# Designing a nanobody against a bacterial GIY-YIG domain-containing protein

Our target is a bacterial GIY-YIG domain-containing protein: MAKRNIYKYDFKLGNKILHSGITNDMERREKEHQIGWPSGHIVQVGNRTTRKAAEDWEDSKHKTITPKQK

Our starting nanobody, numbered sequentially rather than by an antibody scheme, is: EVQLVESGGGLVQPGRSLTLSCAASGFISEAYVMGWYRQAPGKQRELVAAIWRGRTIYADSVKGRFTISRDNAKNSIYLQMNSLRPEDTALYYCARWDPLGRERDPVWGQGTQVTVSS

Backbone model:
């Protein structure tokens, strides 16, 4: 069975979402983003999941930026 | 493409100092964060120190003892580790990442071992 130890999250500055990503360590990831935006904070999205499911979720959050190929 | 190579690890007694170096094989833009992580056996990898455009951050456990620096001319970063303690024992990794999160994963080095023991 695959472990469910990956968090999905939004990194926010005030009410604005600056980035959506995944991590196995929310506290560490928040510090990584805060070097660029010290007042930003991380908010968990849904429950922890498998790495693969989290990657699929993260890809879906980012695909709206990349044009679809035909 | 960019490869990161750490050096300077070793076995030292508590209270002593070490300097870790990380050399990049290619240019690293000032837009990227450079940093040091460490991982002890059975533990999660933790951020130790990072530097971005002159801003620095440190893990609470190393503040006042460790100093990160960057030399753009040498395409390198350094970690000065003073007053070393047994709990600093870990495999230390250099990393480069995008602070905007545009890249899923950092670029990682292979690591250099630091062991602090009597």
């Amino acid at each position: 069975m695959a472990k469910r130890n990956i968090y999905k999250y939004d990194f926010k500055l005030g009410n604005k979402i600056l980035h959506s990503g995944i991590t196995n360590d929310m506290e560490r990831r928040e510090k990584e983003h805060q070097i660029g935006w010290p007042s930003g904070h991380i908010v968990q999205v849904g429950n922890r999941t498998t790495r693969k499911a989290a990657e699929d979720w993260e890809d879906s959050k980012h695909k709206t930026i990349t044009p679809k190929q035909k | 493409e960019v490869q990161l190579v750490e050096s300077g690890g070793g076995l030292v007694q508590p209270g002593r100092s070490l300097t870790l170096s990380c050399a990049a094989s290619g240019f690293i833009s000032e837009a990227y964060v450079m940093g040091w992580y460490r991982q002890a056996p059975g533990k999660q990898r933790e951020l130790v120190a990072a530097i971005w455009r002159g801003r620095t951050i440190y893990a609470d456990s190393v503040k006042g003892r460790f100093t990160i620096s960057r030399d753009n001319a040498k395409n390198s970063i350094y970690l000065q580790m003073n007053s070393l303690r047994p709990e600093d024992t870990a495999l230390y990794y250099c990393a480069r990442w995008d602070p905007l999160g545009r890249e899923r994963d950092p670029v990682w080095g292979q690591g250099t071992q630091v062991t602090v023991s009597s």

Everything we say about structures and binding comes from computed predictions, not measurements.

## Step 1: Ile51Tyr + Trp97Lys + Gly101Ser

We begin in the binding loops. The binder's Ile51, in CDR2, grazes target Ile35. In CDR3, Trp97 rests against target Glu32, and the Gly101 backbone hydrogen-bonds to target His19.

Together, these mutations are expected to hurt, so the starting design remains our baseline. No reliable binding pose emerges. Losing the aromatic ring or glycine's flexibility could be responsible.

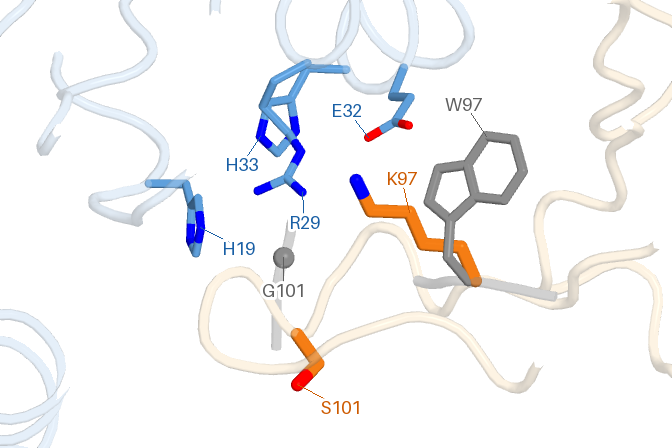
Gly101Ser and Trp97Lys, overlaid on the baseline pose near target His19, Arg29, Glu32 and His33, with old side chains gray, new ones orange and target residues blue. Dashes in these pictures mark polar contacts in a single prediction; the text follows the consensus of the predictions, so the two can differ.

## Step 2: Ile57Lys

Now take CDR2's Ile57, which lies against target Ile35, and make it a lysine.

The variant is a poorer predicted binder, and we set it aside. Its placement is uncertain, but in this setting a flexible, charged side chain may be a poor substitute for a hydrophobic contact.

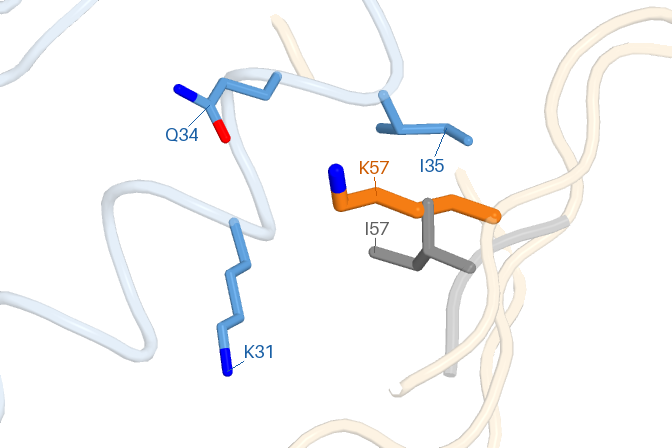
Ile57Lys beside target Lys31, Gln34 and Ile35.

## Step 3: Trp52Tyr + Ile57Lys + Trp97Tyr

Here the same lysine arrives beside target Ile35, along with two smaller aromatic rings. These replace binder Trp52, which covers target Ile35 and Gly36, and binder Trp97, which meets target Glu32.

The combination comes out behind in the prediction. Without a dependable pose, we cannot tell what the tyrosines contribute.

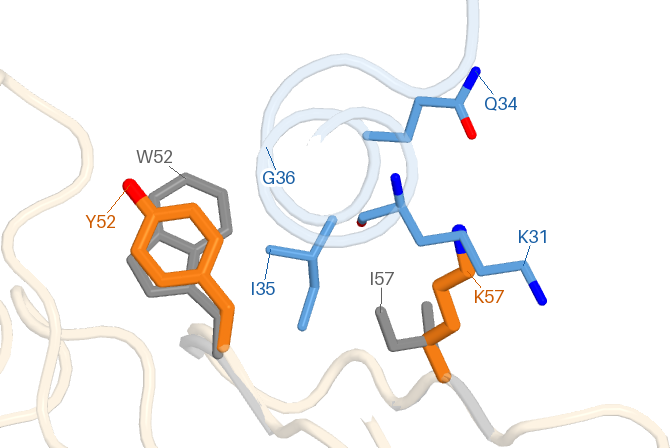
Trp52Tyr and Ile57Lys, overlaid on the baseline pose near target Lys31, Gln34, Ile35 and Gly36.

## Step 4: Arg55Ala + Gly101Tyr

Arg55, in CDR2, hydrogen-bonds to the target backbone at Ile35 and Gly36, while binder Gly101 makes its backbone bond to target His19.

Replacing both is predicted to be damaging, and leaves the pose unresolved. Alanine's side chain cannot donate hydrogen bonds, and tyrosine may crowd the loop. Either could explain the result.

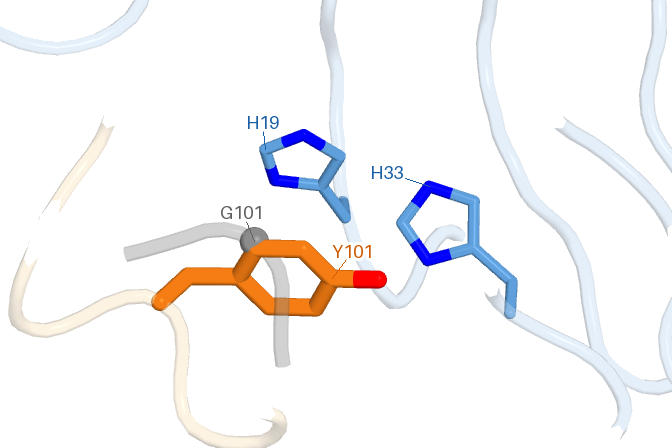
Gly101Tyr, overlaid on the baseline pose near target His19 and His33.

## Step 5: Gly101Asp + Arg104Gly + Asp105Trp

Let's turn to the charges in CDR3. Arg104 forms salt bridges with target Glu58 and Asp59 and bonds to the backbone of target Glu55. Binder Asp105 pairs with target Arg51, and Gly101 holds target His19.

Again we get a poorer predicted binder with no trustworthy pose. Removing complementary charges is a plausible cause, though moving the glycine could also reshape the loop.

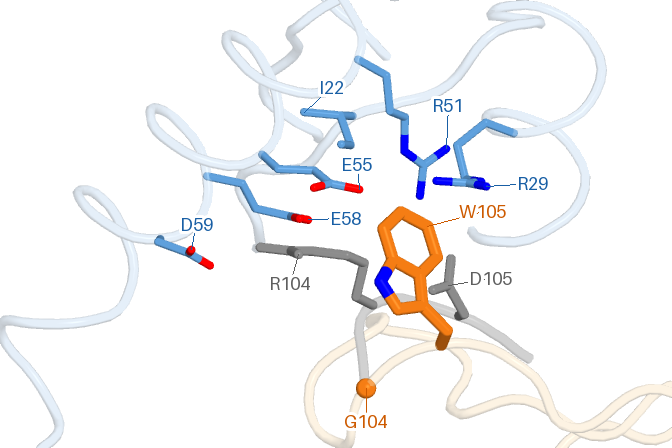
Arg104Gly and Asp105Trp, overlaid on the baseline pose near target Arg51, Glu55, Glu58 and Asp59.

## Step 6: Val33Ala

In CDR1, Val33 presses against target Ile35. What happens if we trim it to a methyl group?

This mutation is expected to help, and it enters the baseline. Ala33 only brushes target Ile35, so its own contact does not explain the gain. Perhaps the extra room lets that isoleucine settle among the surrounding binder residues.

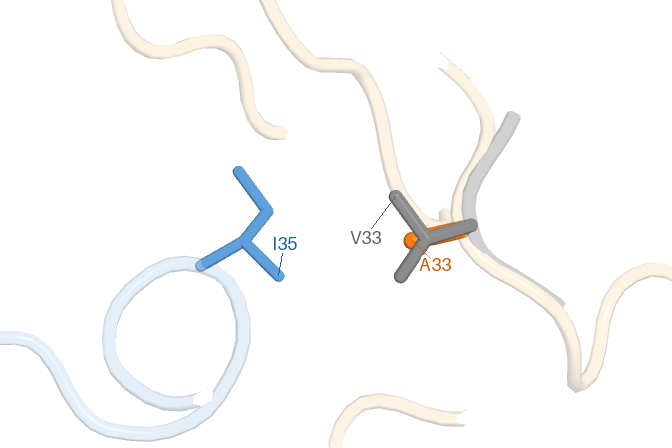
Val33Ala beside target Ile35.

## Step 7: Thr56Ala + Asp105Ser

Thr56, in CDR2, hardly reaches target Ile35. Binder Asp105, in our updated baseline, forms a salt bridge with target Arg29.

The pair comes out far behind in the prediction, with no convincing pose. The lost charge is the natural suspect, although threonine may help shape CDR2.

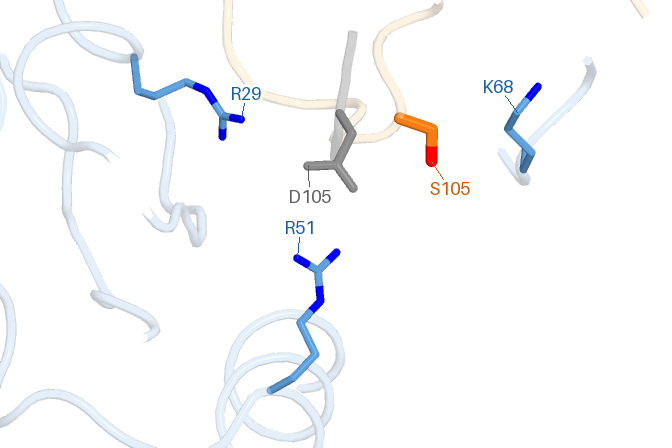
Asp105Ser, overlaid on the baseline pose near target Arg29, Arg51 and Lys68.

## Step 8: Leu100Ile

Next we move a side-chain branch in CDR3. Leu100 leans on target Trp37, and its backbone bonds to target His19.

The swap is predicted to be tolerated, with no real gain, so we keep leucine. Isoleucine preserves both interactions, although binder Gly101 loses its bond to target His19. Either hydrophobic shape seems to suit this spot.

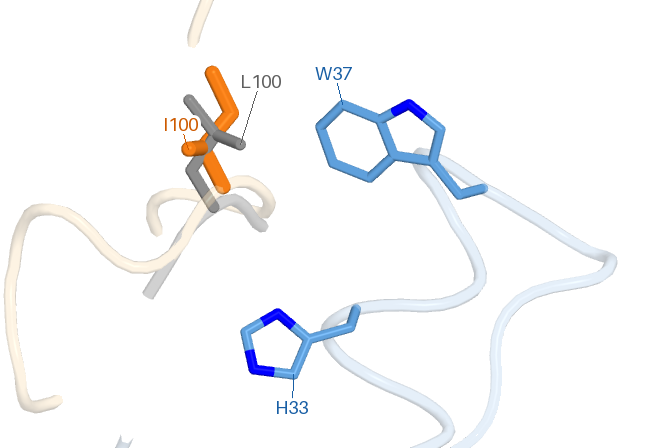
Leu100Ile beside target His33 and Trp37.

## Step 9: Ala50Gly + Arg55Lys + Arg104Lys

In CDR2, Ala50 and Arg55 both touch target Ile35, and the arginine also bonds to the target backbone. Binder Arg104 pairs with an acidic patch: target Glu55, Glu58 and Asp59.

Though every charge is preserved, these mutations are expected to hurt. The pose is uncertain. Lysine may fail to reproduce arginine's broad hydrogen bonding, or the missing methyl group may matter.

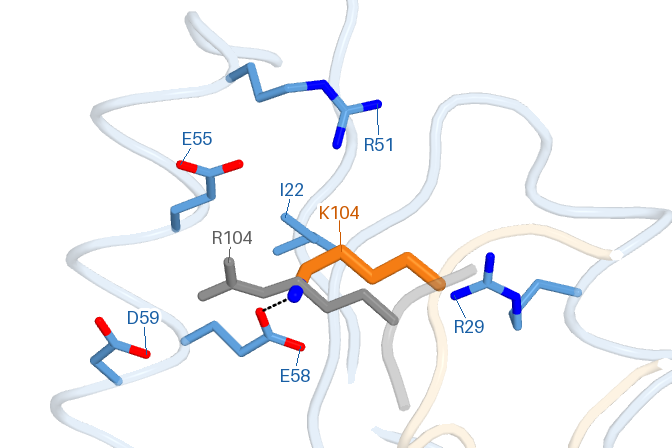
Arg104Lys near target Ile22, Glu55, Glu58 and Asp59.

## Step 10: Arg55Ser + Asp105Gly

Now we shorten binder Arg55, which reaches the backbone of target Ile35 and Gly36, and binder Asp105, the partner of target Arg29.

This is predicted to be severely damaging, and no clear pose results. Polar links from both CDR2 and CDR3 probably disappear, but we cannot apportion the cost.

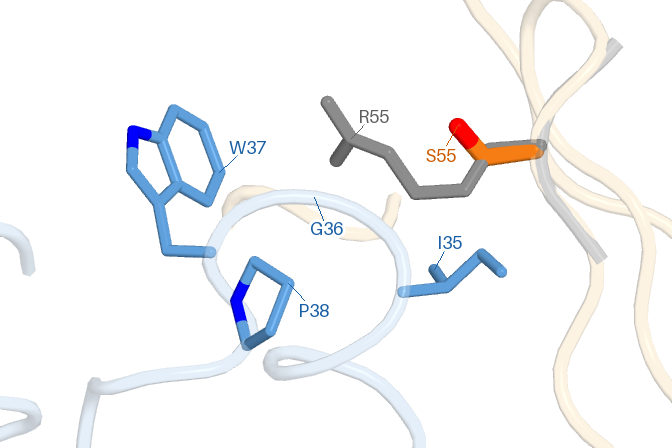
Arg55Ser, overlaid on the baseline pose near target Ile35, Gly36, Trp37 and Pro38.

## Step 11: Ala33Phe + Ala50Lys + Pro99Tyr

These binder positions surround target Ile35. Ala33 skims it, while Ala50 and CDR3's Pro99 sit against it. The proline's backbone also bonds to target His33.

Enlarging them gives a poorer predicted binder that cannot be placed reliably. Crowding seems likely, which would fit the earlier benefit of shrinking position 33.

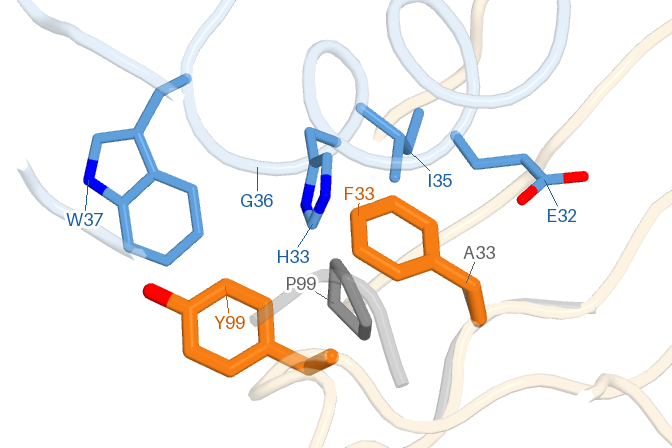
Pro99Tyr and Ala33Phe, overlaid on the baseline pose near target Glu32, His33, Ile35 and Gly36.

## Step 12: Arg96Lys + Gly101Arg + Arg104Lys

Within CDR3, Arg96 has no consistent target partner, Gly101 bonds to target His19, and Arg104 engages the target's acidic patch.

In the prediction, this variant comes out behind, with its pose unsettled. It shares Arg104Lys with step 9, which is suggestive, but a bulky replacement for glycine is an equally reasonable explanation.

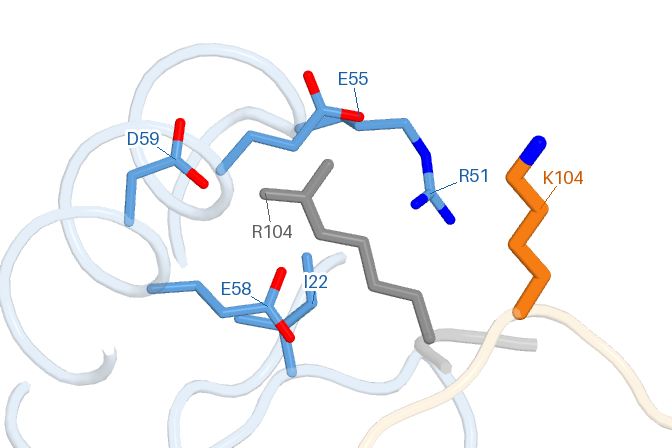
Arg104Lys near target Arg51, Glu55, Glu58 and Asp59.

## Step 13: Arg55Ser + Ile57Val + Asp105Phe

Binder Arg55 and Ile57 both contact target Ile35, with the arginine also bonding to the backbone there. Binder Asp105 pairs with target Arg29.

These mutations are expected to hurt badly. We have no firm pose, but step 10 removes the same arginine and aspartate with a similar result, pointing to their polar interactions.

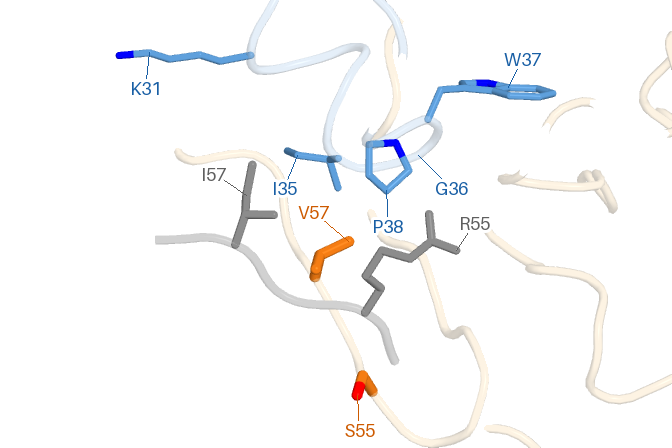
Arg55Ser and Ile57Val near target Lys31, Ile35, Gly36 and Pro38.

## Step 14: Gly101Tyr + Arg104Glu

Here we put a ring on binder Gly101, beside target His19, and reverse the charge of binder Arg104, which faces target Glu55, Glu58 and Asp59.

The result is a much poorer predicted binder, lacking a credible pose. Repulsion between glutamate and the acidic patch is a likely contributor, and tyrosine may add strain.

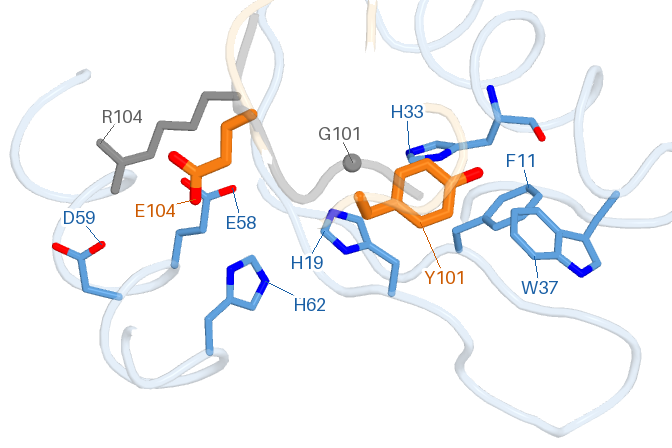
Arg104Glu and Gly101Tyr, overlaid on the baseline pose near target His19, Trp37, Glu58 and Asp59.

## Step 15: Ile57Lys + Trp97Tyr

In the baseline, binder Ile57 touches target Ile35. Binder Trp97 lies across target Glu32 and Ile35 and hydrogen-bonds to the glutamate's backbone.

This pair is predicted to be advantageous, and we carry both mutations forward. Lys57 stretches along target Lys31, Gln34 and Ile35, while Tyr97 keeps the packing and backbone bond at target Glu32. Elsewhere, binder Arg104 picks up target Ile22, and Arg55 stops packing against target Ile35.

Remember that Ile57Lys comes out behind alone in step 2, and alongside Trp97Tyr and Trp52Tyr in step 3. Both those variants have Val33, so Ala33 may be what lets this pair fit.

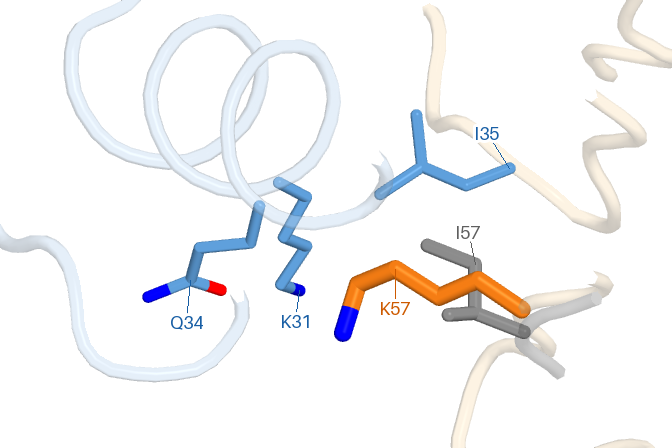
Ile57Lys beside target Lys31, Gln34 and Ile35.

## Step 16: Ala50Val + Lys57Ile + Arg104Leu

Binder Ala50 now only grazes target Ile35, and Lys57 spans target Lys31, Gln34 and Ile35. Binder Arg104 bridges to the acidic patch and touches target Ile22, while sitting near the like-charged target Arg51.

This variant comes out far behind in the prediction. Val50 meets target Ile35, and Ile57 keeps the lysine's partners, but Leu104 lies against target Arg29 and His33, and the salt bridges are gone. Binder Asp105 also loses target Arg51, and framework Leu47 loses target Lys31 and Glu32. The missing charge pairs probably outweigh the contacts gained, including new ones from binder Arg45 and Arg55.

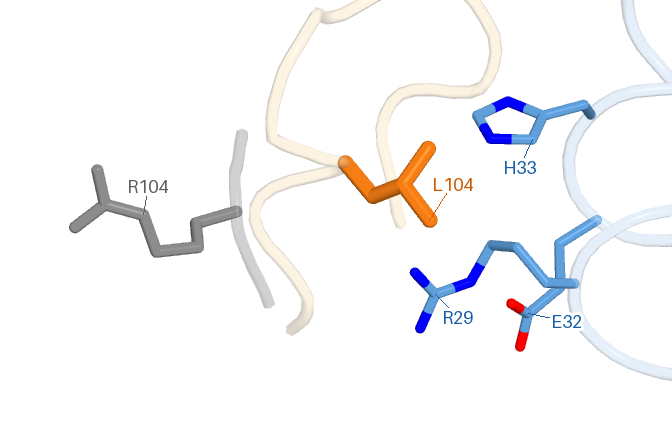
Arg104Leu near target Arg29, Glu32 and His33, with the baseline overlaid on the variant's pose.

## Step 17: Pro99Asn + Arg102Lys

In CDR3, Pro99 rests on target Ile35 and bonds through its backbone to target His33. Binder Arg102 makes only glancing contact with target Pro67.

Changing them is predicted to be highly damaging, leaving no dependable pose. Proline restricts the backbone, so its loss may loosen the loop, though we cannot exclude an effect of Arg102Lys.

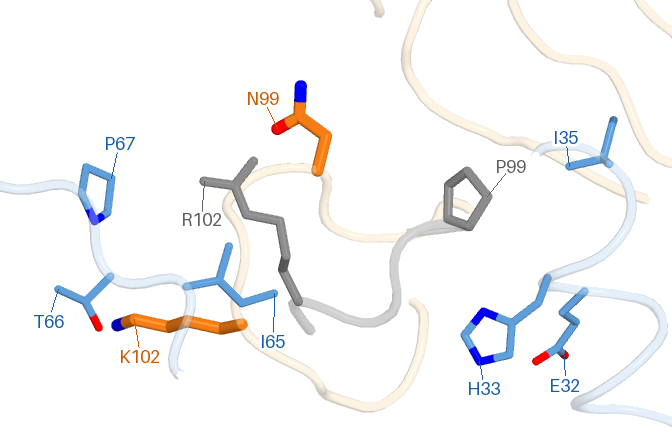
Pro99Asn and Arg102Lys, overlaid on the baseline pose near target His33, Ile35 and Pro67.

## Step 18: Trp52Tyr + Asp98Arg + Pro106Met

Binder Trp52 covers target Ile35 and Gly36. In CDR3, Asp98 has no persistent target contact, and Pro106 just reaches target Glu32.

We get a much better predicted binder, and all three mutations join the baseline. Tyr52 covers the same residues, Arg98 finds no steady partner, and Met106 merely brushes target Arg29 and Glu32, so their contacts do not explain the gain.

Look instead at their neighbors. Binder Ala50 and Arg55 now close against target Ile35, and Arg55 reaches target Pro38. Meanwhile, binder Lys57 releases target Gln34 and Ile35, and binder Arg104 leaves target Ile22. The loops may be seating better, but we cannot credit any single mutation.

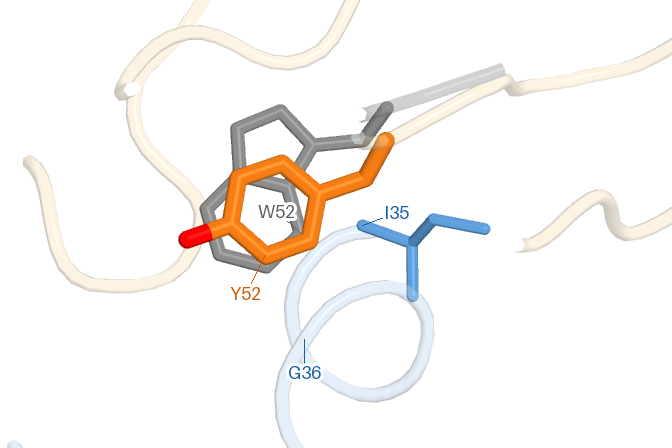
Trp52Tyr beside target Ile35 and Gly36.

## Step 19: Ala50Ile + Thr56Ser

In CDR2, we enlarge Ala50, which sits against target Ile35, and trim Thr56, which scarcely meets it.

The prediction comes out about level, so the baseline stands. Both replacements keep similar contacts. Binder Lys57 regains target Ile35 as binder Tyr97 loses it, and framework Leu47 trades target Glu32 for target Arg28. Packing appears to be redistributed without net benefit.

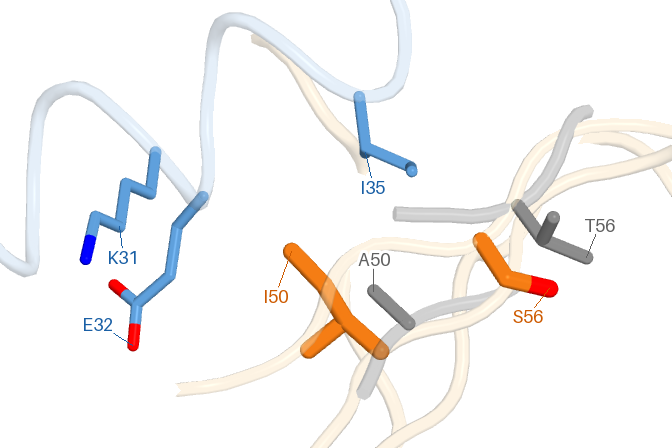
Ala50Ile and Thr56Ser near target Lys31, Glu32 and Ile35.

## What this target wants from a binder

Our best design comes from step 18 and carries Val33Ala + Trp52Tyr + Ile57Lys + Trp97Tyr + Asp98Arg + Pro106Met. It is a far better predicted binder than the start.

Here is its sequence: EVQLVESGGGLVQPGRSLTLSCAASGFISEAYAMGWYRQAPGKQRELVAAIYRGRTKYADSVKGRFTISRDNAKNSIYLQMNSLRPEDTALYYCARYRPLGRERDMVWGQGTQVTVSS

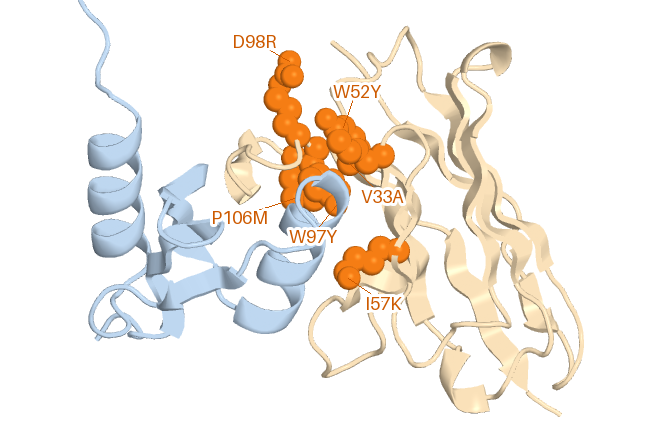
The final complex, with the target pale blue, the binder pale orange and side chains that differ from the start shown as orange spheres.

So what should we take away? First, the predictions favor a close, uncrowded fit around the target helix bearing Glu32 and Ile35. On the binder, that means a small residue at 33, the only gain traced to a single mutation, and a nonpolar one at 50. Tyrosines at 52 and 97 and proline at 99 supply packing, while Arg55, Tyr97 and the Pro99 backbone supply hydrogen bonds. Framework Tyr37 and Leu47 also meet target Glu32. Binder Lys57 lies against target Lys31, though its value depends on the surrounding sequence.

Second, they favor a CDR3 that combines shape with complementary charge. Hydrophobic Leu100 meets target Phe11, Leu18 and Trp37, and the backbones of binder Leu100 and Gly101 bond to target His19. Binder Arg102 rests against target Glu58 and His62, binder Glu103 pairs with target Arg28, and binder Arg104 pairs with target Glu58 and Asp59.

Finally, the predictions disfavor variants that enlarge binder positions 33, 50 and 99 together, or that replace Arg55, Pro99, Gly101, Arg104 or Asp105, although that aspartate makes no steady contact in the final model. These warnings all come from combined mutations, so hold them loosely. And as steps 3, 15 and 18 show us, mutations that come out behind in one background can come out ahead in another.